# A minibinder against an archaeal DUF3303 domain-containing protein

The binder covers a surface of this archaeal DUF3303 domain-containing protein where a helix, a short stretch rich in serine and threonine, and a β-strand lie together. The binder has 66 residues and meets this surface with its first two helices and the loop between them. All structures and binding outcomes here are computed, and none is measured.

Target sequence: MLFGVFAVHSPESCPLNNKKSKTTFLKIESKLKKSIKNHNINKLIAFYMSVLEHEWIIILDAKSAHDIETMCMDVGISSTSTVKIVPLNEFSKAIEKIRKS

Starting binder sequence: DDEAVRRVLNAFSNYHRLVRQGEYSRRERRKSRRRIRRLLRGIPDSPARRFLRRQAAAFGLSDLFR

A model of the two together, with the target as the first chain:
Amino acid sequence: MLFGVFAVHSPESCPLNNKKSKTTFLKIESKLKKSIKNHNINKLIAFYMSVLEHEWIIILDAKSAHDIETMCMDVGISSTSTVKIVPLNEFSKAIEKIRKS
Amino acid sequence: DDEAVRRVLNAFSNYHRLVRQGEYSRRERRKSRRRIRRLLRGIPDSPARRFLRRQAAAFGLSDLFR
Repeated sequence: MLFGVFAVHSPESCPLNNKKSKTTFLKIESKLKKSIKNHNINKLIAFYMSVLEHEWIIILDAKSAHDIETMCMDVGISSTSTVKIVPLNEFSKAIEKIRKS
Repeated sequence: DDEAVRRVLNAFSNYHRLVRQGEYSRRERRKSRRRIRRLLRGIPDSPARRFLRRQAAAFGLSDLFR
């Protein structure tokens, strides 16, 4: 099942504006990539940053949003950002559901 | 501190969103609530904890403070 993780940090804590934040966010990025299996997540599909929005965008394949939230806490993203975990459907599946309603 | 409070607010928000969207089974809701209780035990009686108690109603989690 697809999930989006949308993590927004403040402009003041942006890793591009602050050496302490840079170290913190690089550690989080490293931990996230190394810990996918350990958190029962099937696959890291996409990992993007919007610099202007101060936002990390992470697309994951997982069985449970609970496992994703656990990972976010353990790697430290939930301590540094406002984190939104959202279930996603492939567009073809979403539009098919809409047509049948 | 700010990090501990942020972790709880994230947990509140995500619990509410995922329950409303039907993505949390009964077991997953129970696990999530148990985690939130653990996070709250790490926050001493303080203005921050009272603030979290006031916010909890908006997320259907007021009972965790009883």

Each variant is made from, and compared with, the parent sequence, meaning the best design up to that point.

## The target strand and the neighboring helix

R17G removes a helix 1 side chain that rests against target K84. With R17G in place, the binder is predicted to underperform the parent sequence. No reliable bound arrangement emerges, so new contacts cannot be described. Glycine offers no side chain for packing and tends to destabilize helices, and either effect could contribute.

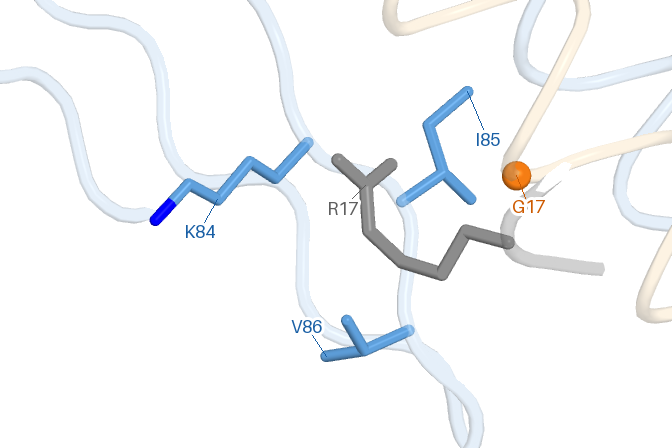
R17G near target K84, I85 and V86, with the old side chain in gray, the new one in orange and target residues in blue, as in all close-ups. These views use one predicted model apiece and draw its polar contacts as dashes; the discussion ignores those that don't recur across predictions.

The next variant combines F12L and E28D. Binder F12, in helix 1, has no consistent target contact, while E28, in helix 2, hydrogen-bonds to target S64. For the binder carrying both, the modelled association is favored over that of the parent sequence, and both are carried forward. D28 keeps the hydrogen bond and also lies against target H66, L12 makes no lasting contact, and binder L18 now reaches target I85. The shorter acid may fit more snugly, or L12 may adjust the binder's internal packing, but their effects cannot be separated.

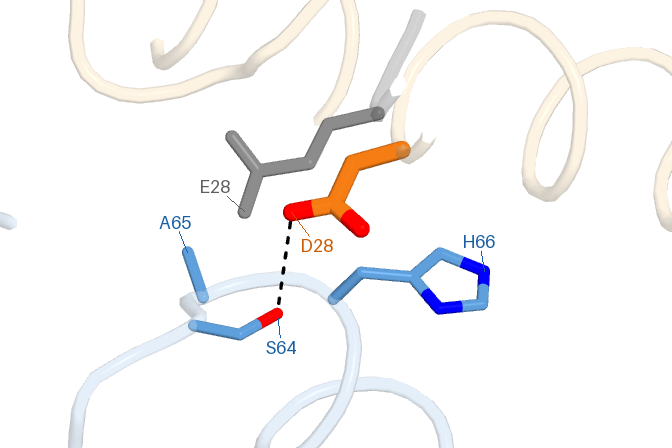
E28D beside target S64, A65 and H66.

S32T adds a methyl group to a helix 2 residue that only grazes target H66 and E69. Benchmarked against the parent sequence, the S32T variant ranks lower for predicted binding. T32 grazes the same residues, so the contacts do not explain the drop. Threonine's β-branched side chain may sit less comfortably in the helix.

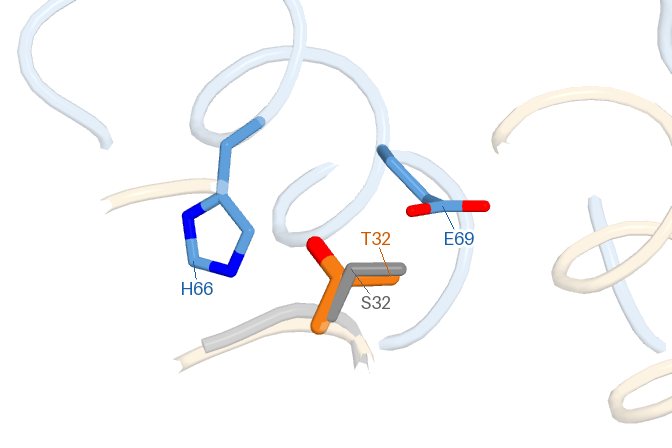
S32T near target H66 and E69.

A11K lengthens a helix 1 residue that makes only glancing contact with target E69 and M73. As far as predicted binding goes, A11K is highly detrimental. K11 packs against both and forms a salt bridge with E69, but binder R35 loses its contacts with target H66, and binder R7 leaves target S78. The lysine may crowd a space suited to a small residue, at a cost that the new salt bridge does not repay.

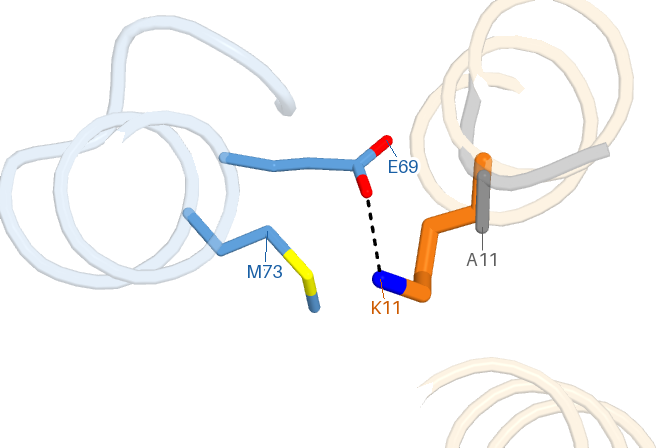
A11K with target E69 and M73.

## The strand backbone and the serine-rich stretch

N10L and R17W are made together in helix 1. Binder N10 hydrogen-bonds to the backbone of target S78, S81 and V83, and R17 lies against target K84 and V86. If both are made, predicted binding is much poorer, and the complex cannot be modelled with confidence. Leucine's side chain cannot form asparagine's hydrogen bonds, which is a plausible cause, although the bulky tryptophan could also be responsible.

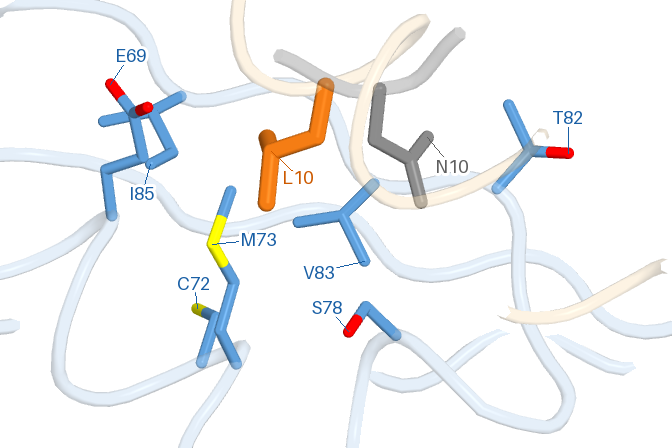
N10L among target residues including S78, T82 and V83.

The following variant pairs R7N with E23L. Binder R7, in helix 1, packs against target S78 and S79 and hydrogen-bonds to S79, while loop residue E23 lies over target M1 and P87. The pair is predicted to strengthen the interaction and joins the parent sequence. N7 hydrogen-bonds to the S79 backbone, and L23 covers the same M1 and P87, nonpolar partners that should suit leucine better than glutamate. Elsewhere, binder R35 leaves target H66 and forms a salt bridge with target D74, and binder D28 loses its hydrogen bond to target S64. This comparison alone cannot apportion the gain.

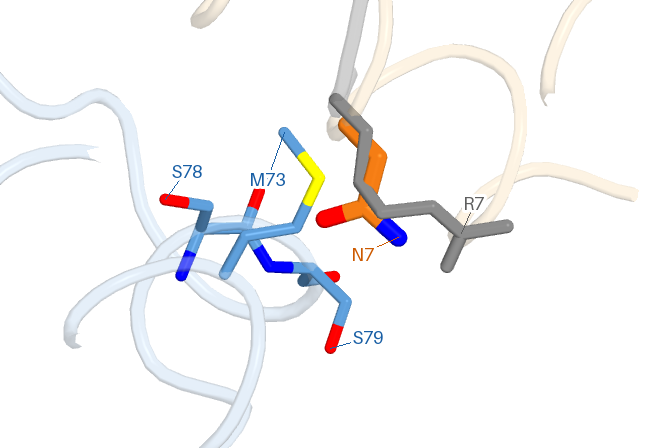
R7N near target M73, S78 and S79.

L18Y enlarges a helix 1 residue that nestles against target A65 and I85. With L18Y in place, the binder is predicted to underperform the parent sequence by a wide margin. The model gives no dependable placement on the target. A rigid ring with a polar tip is probably too large for this small hydrophobic site.

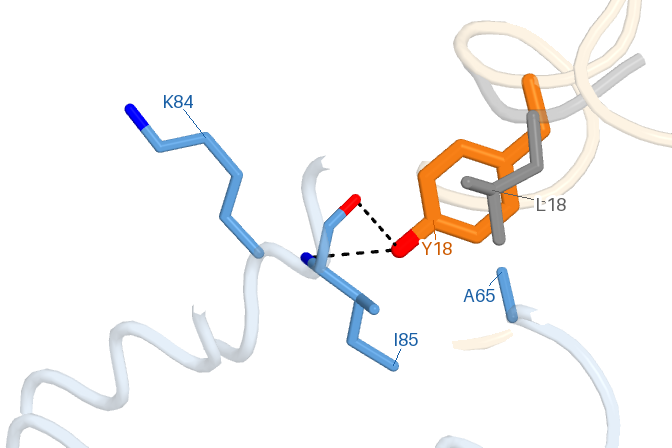
L18Y with target A65, K84 and I85.

N14H replaces a helix 1 asparagine that hydrogen-bonds to the backbone of target V83 and I85. For the binder carrying N14H, the computed association is disfavored relative to the parent sequence. H14 touches target E69, V83, K84 and I85 but makes none of those hydrogen bonds, and binder L18 and Q21 lose contact with target I85 and P87, respectively. An amide can both donate to and accept from exposed strand backbone, and broader packing apparently does not replace that pairing.

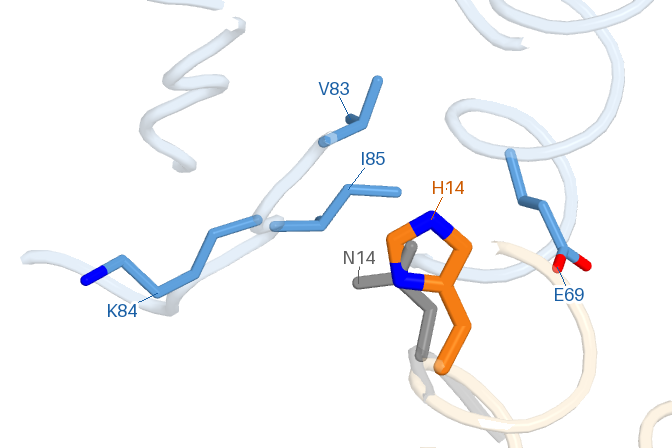
N14H with target E69, V83, K84 and I85.

N7R restores the original arginine where binder N7 touches target S79 and hydrogen-bonds to its backbone. Benchmarked against the parent sequence, the N7R variant ranks higher for predicted binding and becomes the new parent. R7 hydrogen-bonds to S79 and extends to target M73, which binder L39 no longer touches. Binder R35 trades target D74 for a salt bridge with E69 and a hydrogen bond to T70. Arginine's reach probably helps it span S79 and M73. With this position restored, the earlier gain can be assigned to E23L.

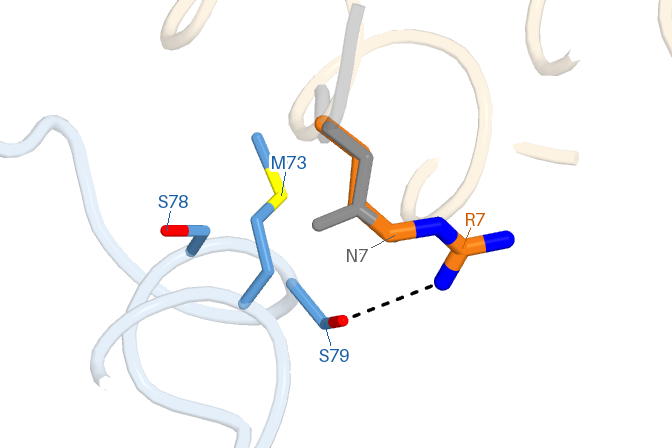
N7R near target M73, S78 and S79.

## Charged and polar contacts across the site

R35F is combined with Q55N. Binder R35, in helix 2, forms a salt bridge with target E69, hydrogen-bonds to T70 and packs against T70 and M73, whereas Q55, in helix 3, has no persistent target contact. For predicted binding, the pair is strongly detrimental, and no trustworthy complex results. Phenylalanine supplies neither charge nor hydrogen-bond donors, making it the likelier cause, though an effect of Q55N on the fold cannot be excluded.

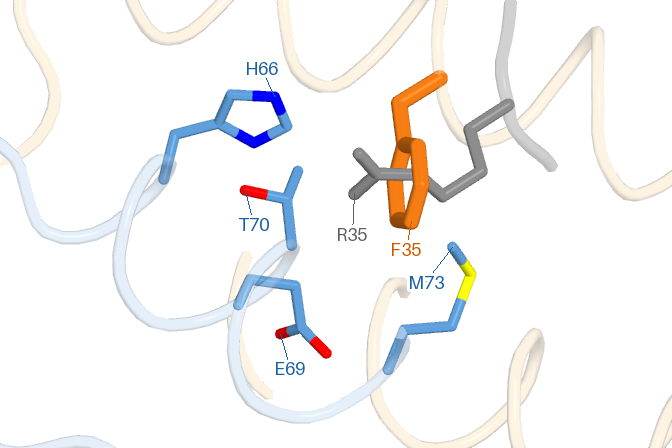
R35F facing target H66, E69, T70 and M73.

R6L changes a helix 1 residue that lies along target S79, T80 and S81. If R6L is made, binding is expected to be far poorer. L6 still touches T80 and S81 but no longer S79. That modest change hardly explains so large a drop, although a long, polar side chain plausibly suits this hydroxyl-rich surface better than leucine does.

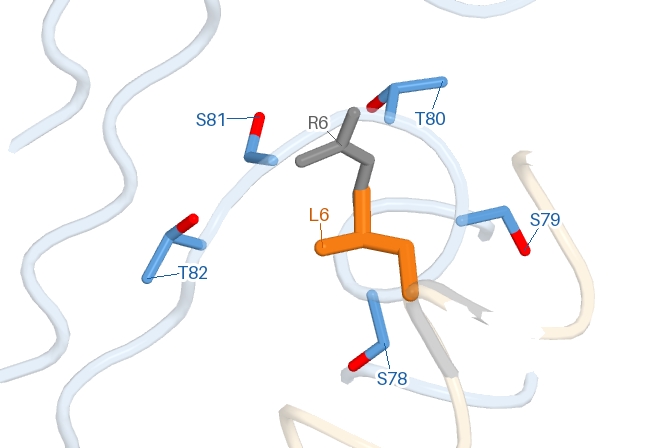
R6L along the target stretch from S78 to T82.

E3L and N14D are both in helix 1. Binder E3 rests on target S79, and N14 hydrogen-bonds to the backbone of target V83 and I85. Together they are predicted to weaken the interaction greatly, leaving the binder's position uncertain. Aspartate has asparagine's shape but cannot ordinarily donate a hydrogen bond to a backbone carbonyl, and it would bring negative charge near target E69. This agrees with the N14H result, but E3L may contribute too.

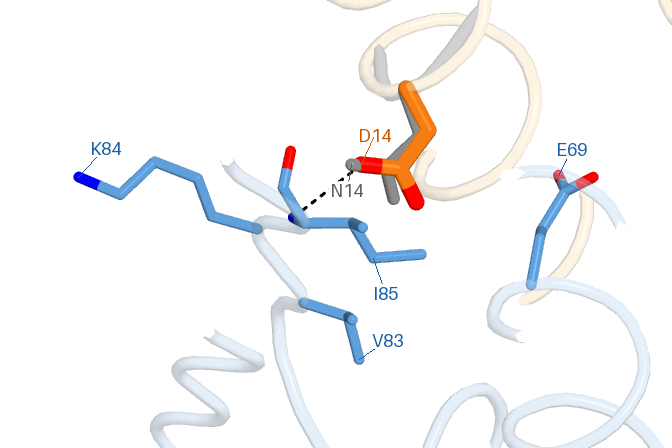
N14D with target E69, V83, K84 and I85.

## The patch around target H66

D28P and K31Y change helix 2 residues that both lie against target H66. With both in place, the binder is predicted to fall far short of the parent sequence. P28 still touches H66, but Y31 only brushes it. Binder Q21 loses target P87, and binder R35 packs less against target T70. Proline may distort the helix, or tyrosine may fit less well than flexible lysine; neither is tested alone.

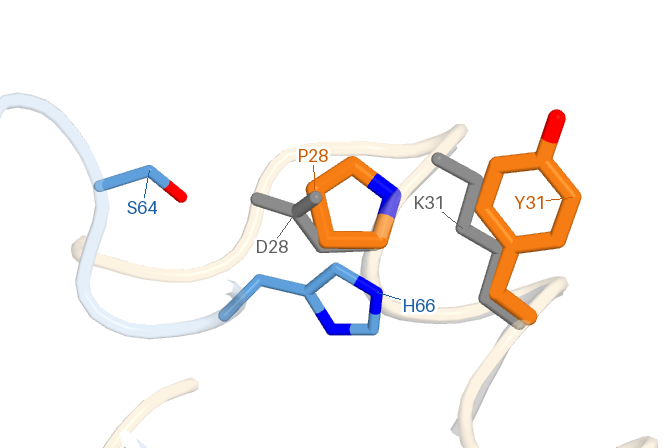
D28P and K31Y near target S64 and H66.

Y24I replaces the binder loop's aromatic ring, which lies over target A65 and H66. For the binder carrying Y24I, the modelled association is strongly disfavored relative to the parent sequence. I24 makes no sustained target contact. Binder D28 and S32 gain hydrogen bonds to target S64 and H66, respectively, but binder R7, N10 and L18 each lose some packing. Isoleucine probably lacks the reach and flat face to cover this patch, allowing the binder to shift.

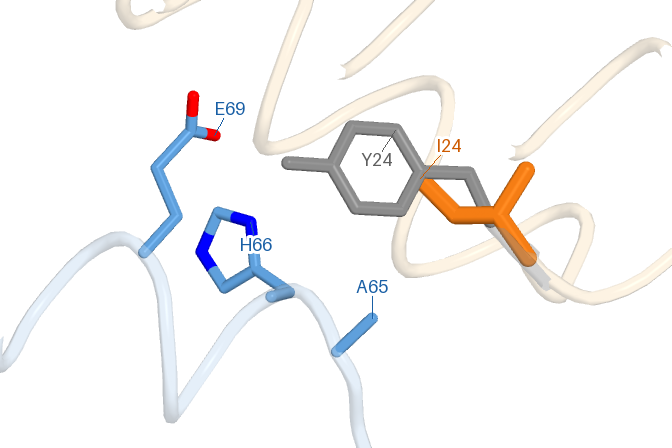
Y24I near target A65, H66 and E69.

## The serine-rich stretch and its surroundings

N10T is paired with S32E. Binder N10 hydrogen-bonds to the backbone of target S78, S81 and V83, while binder S32 just skims target H66. Benchmarked against the parent sequence, this variant ranks far lower for predicted binding and yields no convincing bound structure. Threonine is polar but, like leucine, lacks the amide that bridges those backbone groups. S32E also places an acid near target E69, so either substitution could be at fault.

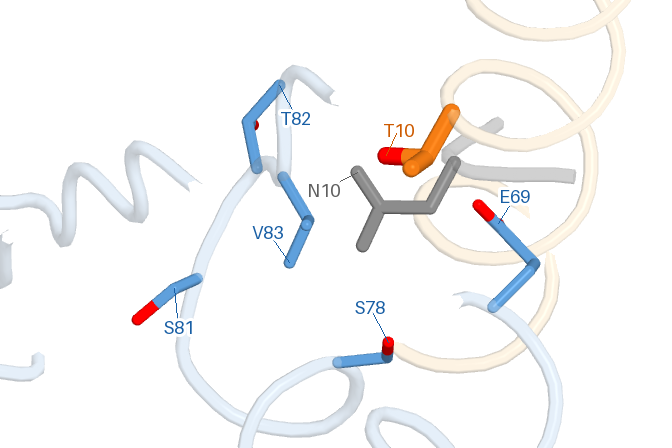
N10T among target E69, S78, S81, T82 and V83.

E3F is made with F51Y. Binder E3 touches target S79, and F51, in helix 3, has no stable target contact. As far as predicted binding goes, the combination is detrimental. F3 spreads over target K20, S79 and T80, binder R6 gains a hydrogen bond to target T82, and Y51 still makes no steady contact. The added contacts do not explain the decline. The phenyl ring may suit these polar surroundings poorly, or the tyrosine hydroxyl may disturb the binder's own packing.

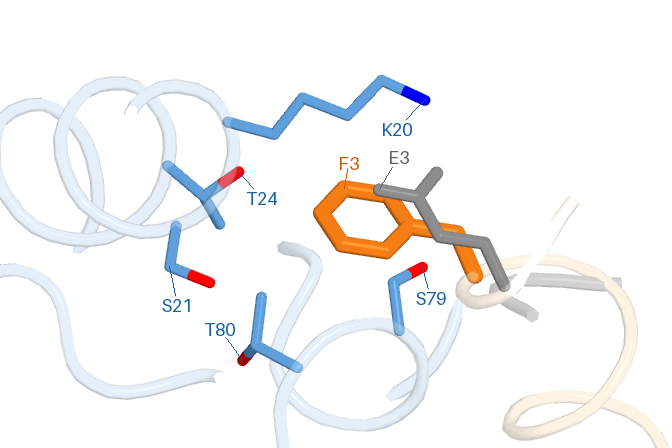
E3F near target residues including K20, S79 and T80.

## The resulting design

The best design is the parent sequence obtained with N7R, which differs from the start by F12L, E23L and E28D. Its predicted binding is far better than that of the starting binder, and its interface is modelled with confidence.

Final binder sequence: DDEAVRRVLNALSNYHRLVRQGLYSRRDRRKSRRRIRRLLRGIPDSPARRFLRRQAAAFGLSDLFR

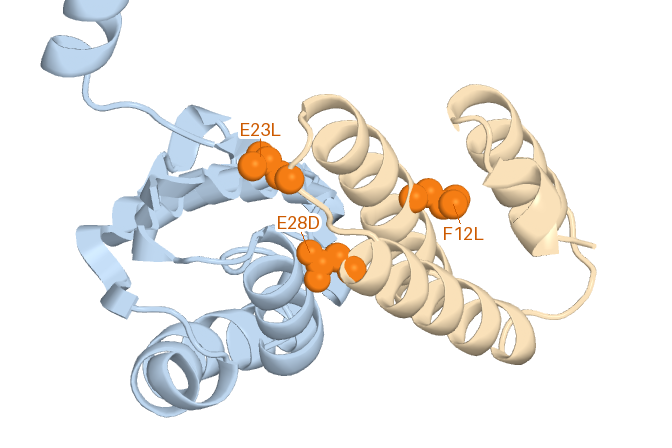
The whole final complex, with the target in pale blue, the binder in pale orange and the side chains that differ from the start as orange spheres.

## What this target wants from a binder

The predictions favor side-chain amides that pair with exposed target backbone: binder N10 with S78, S81 and V83, and binder N14 with V83 and I85. The evidence is more direct for N14, since N10 is only ever changed alongside another residue. Arginine is favored at binder positions 6 and 7 along the serine-rich stretch, at 17 against target K84, and probably at 35 against target E69 and T70.

Nonpolar contacts are favored where the shape fits, with binder L18 against target A65 and I85, L23 over target M1 and P87, and the Y24 ring on target A65 and H66. Binder D28 and K31 also flank H66, though their individual contributions are unresolved.

The predictions argue against lysine at binder position 11, tyrosine at 18, threonine at 32, and trading the polar contacts for hydrophobic ones. Extra contacts alone are a poor guide here, since several variants gain them while losing predicted binding strength.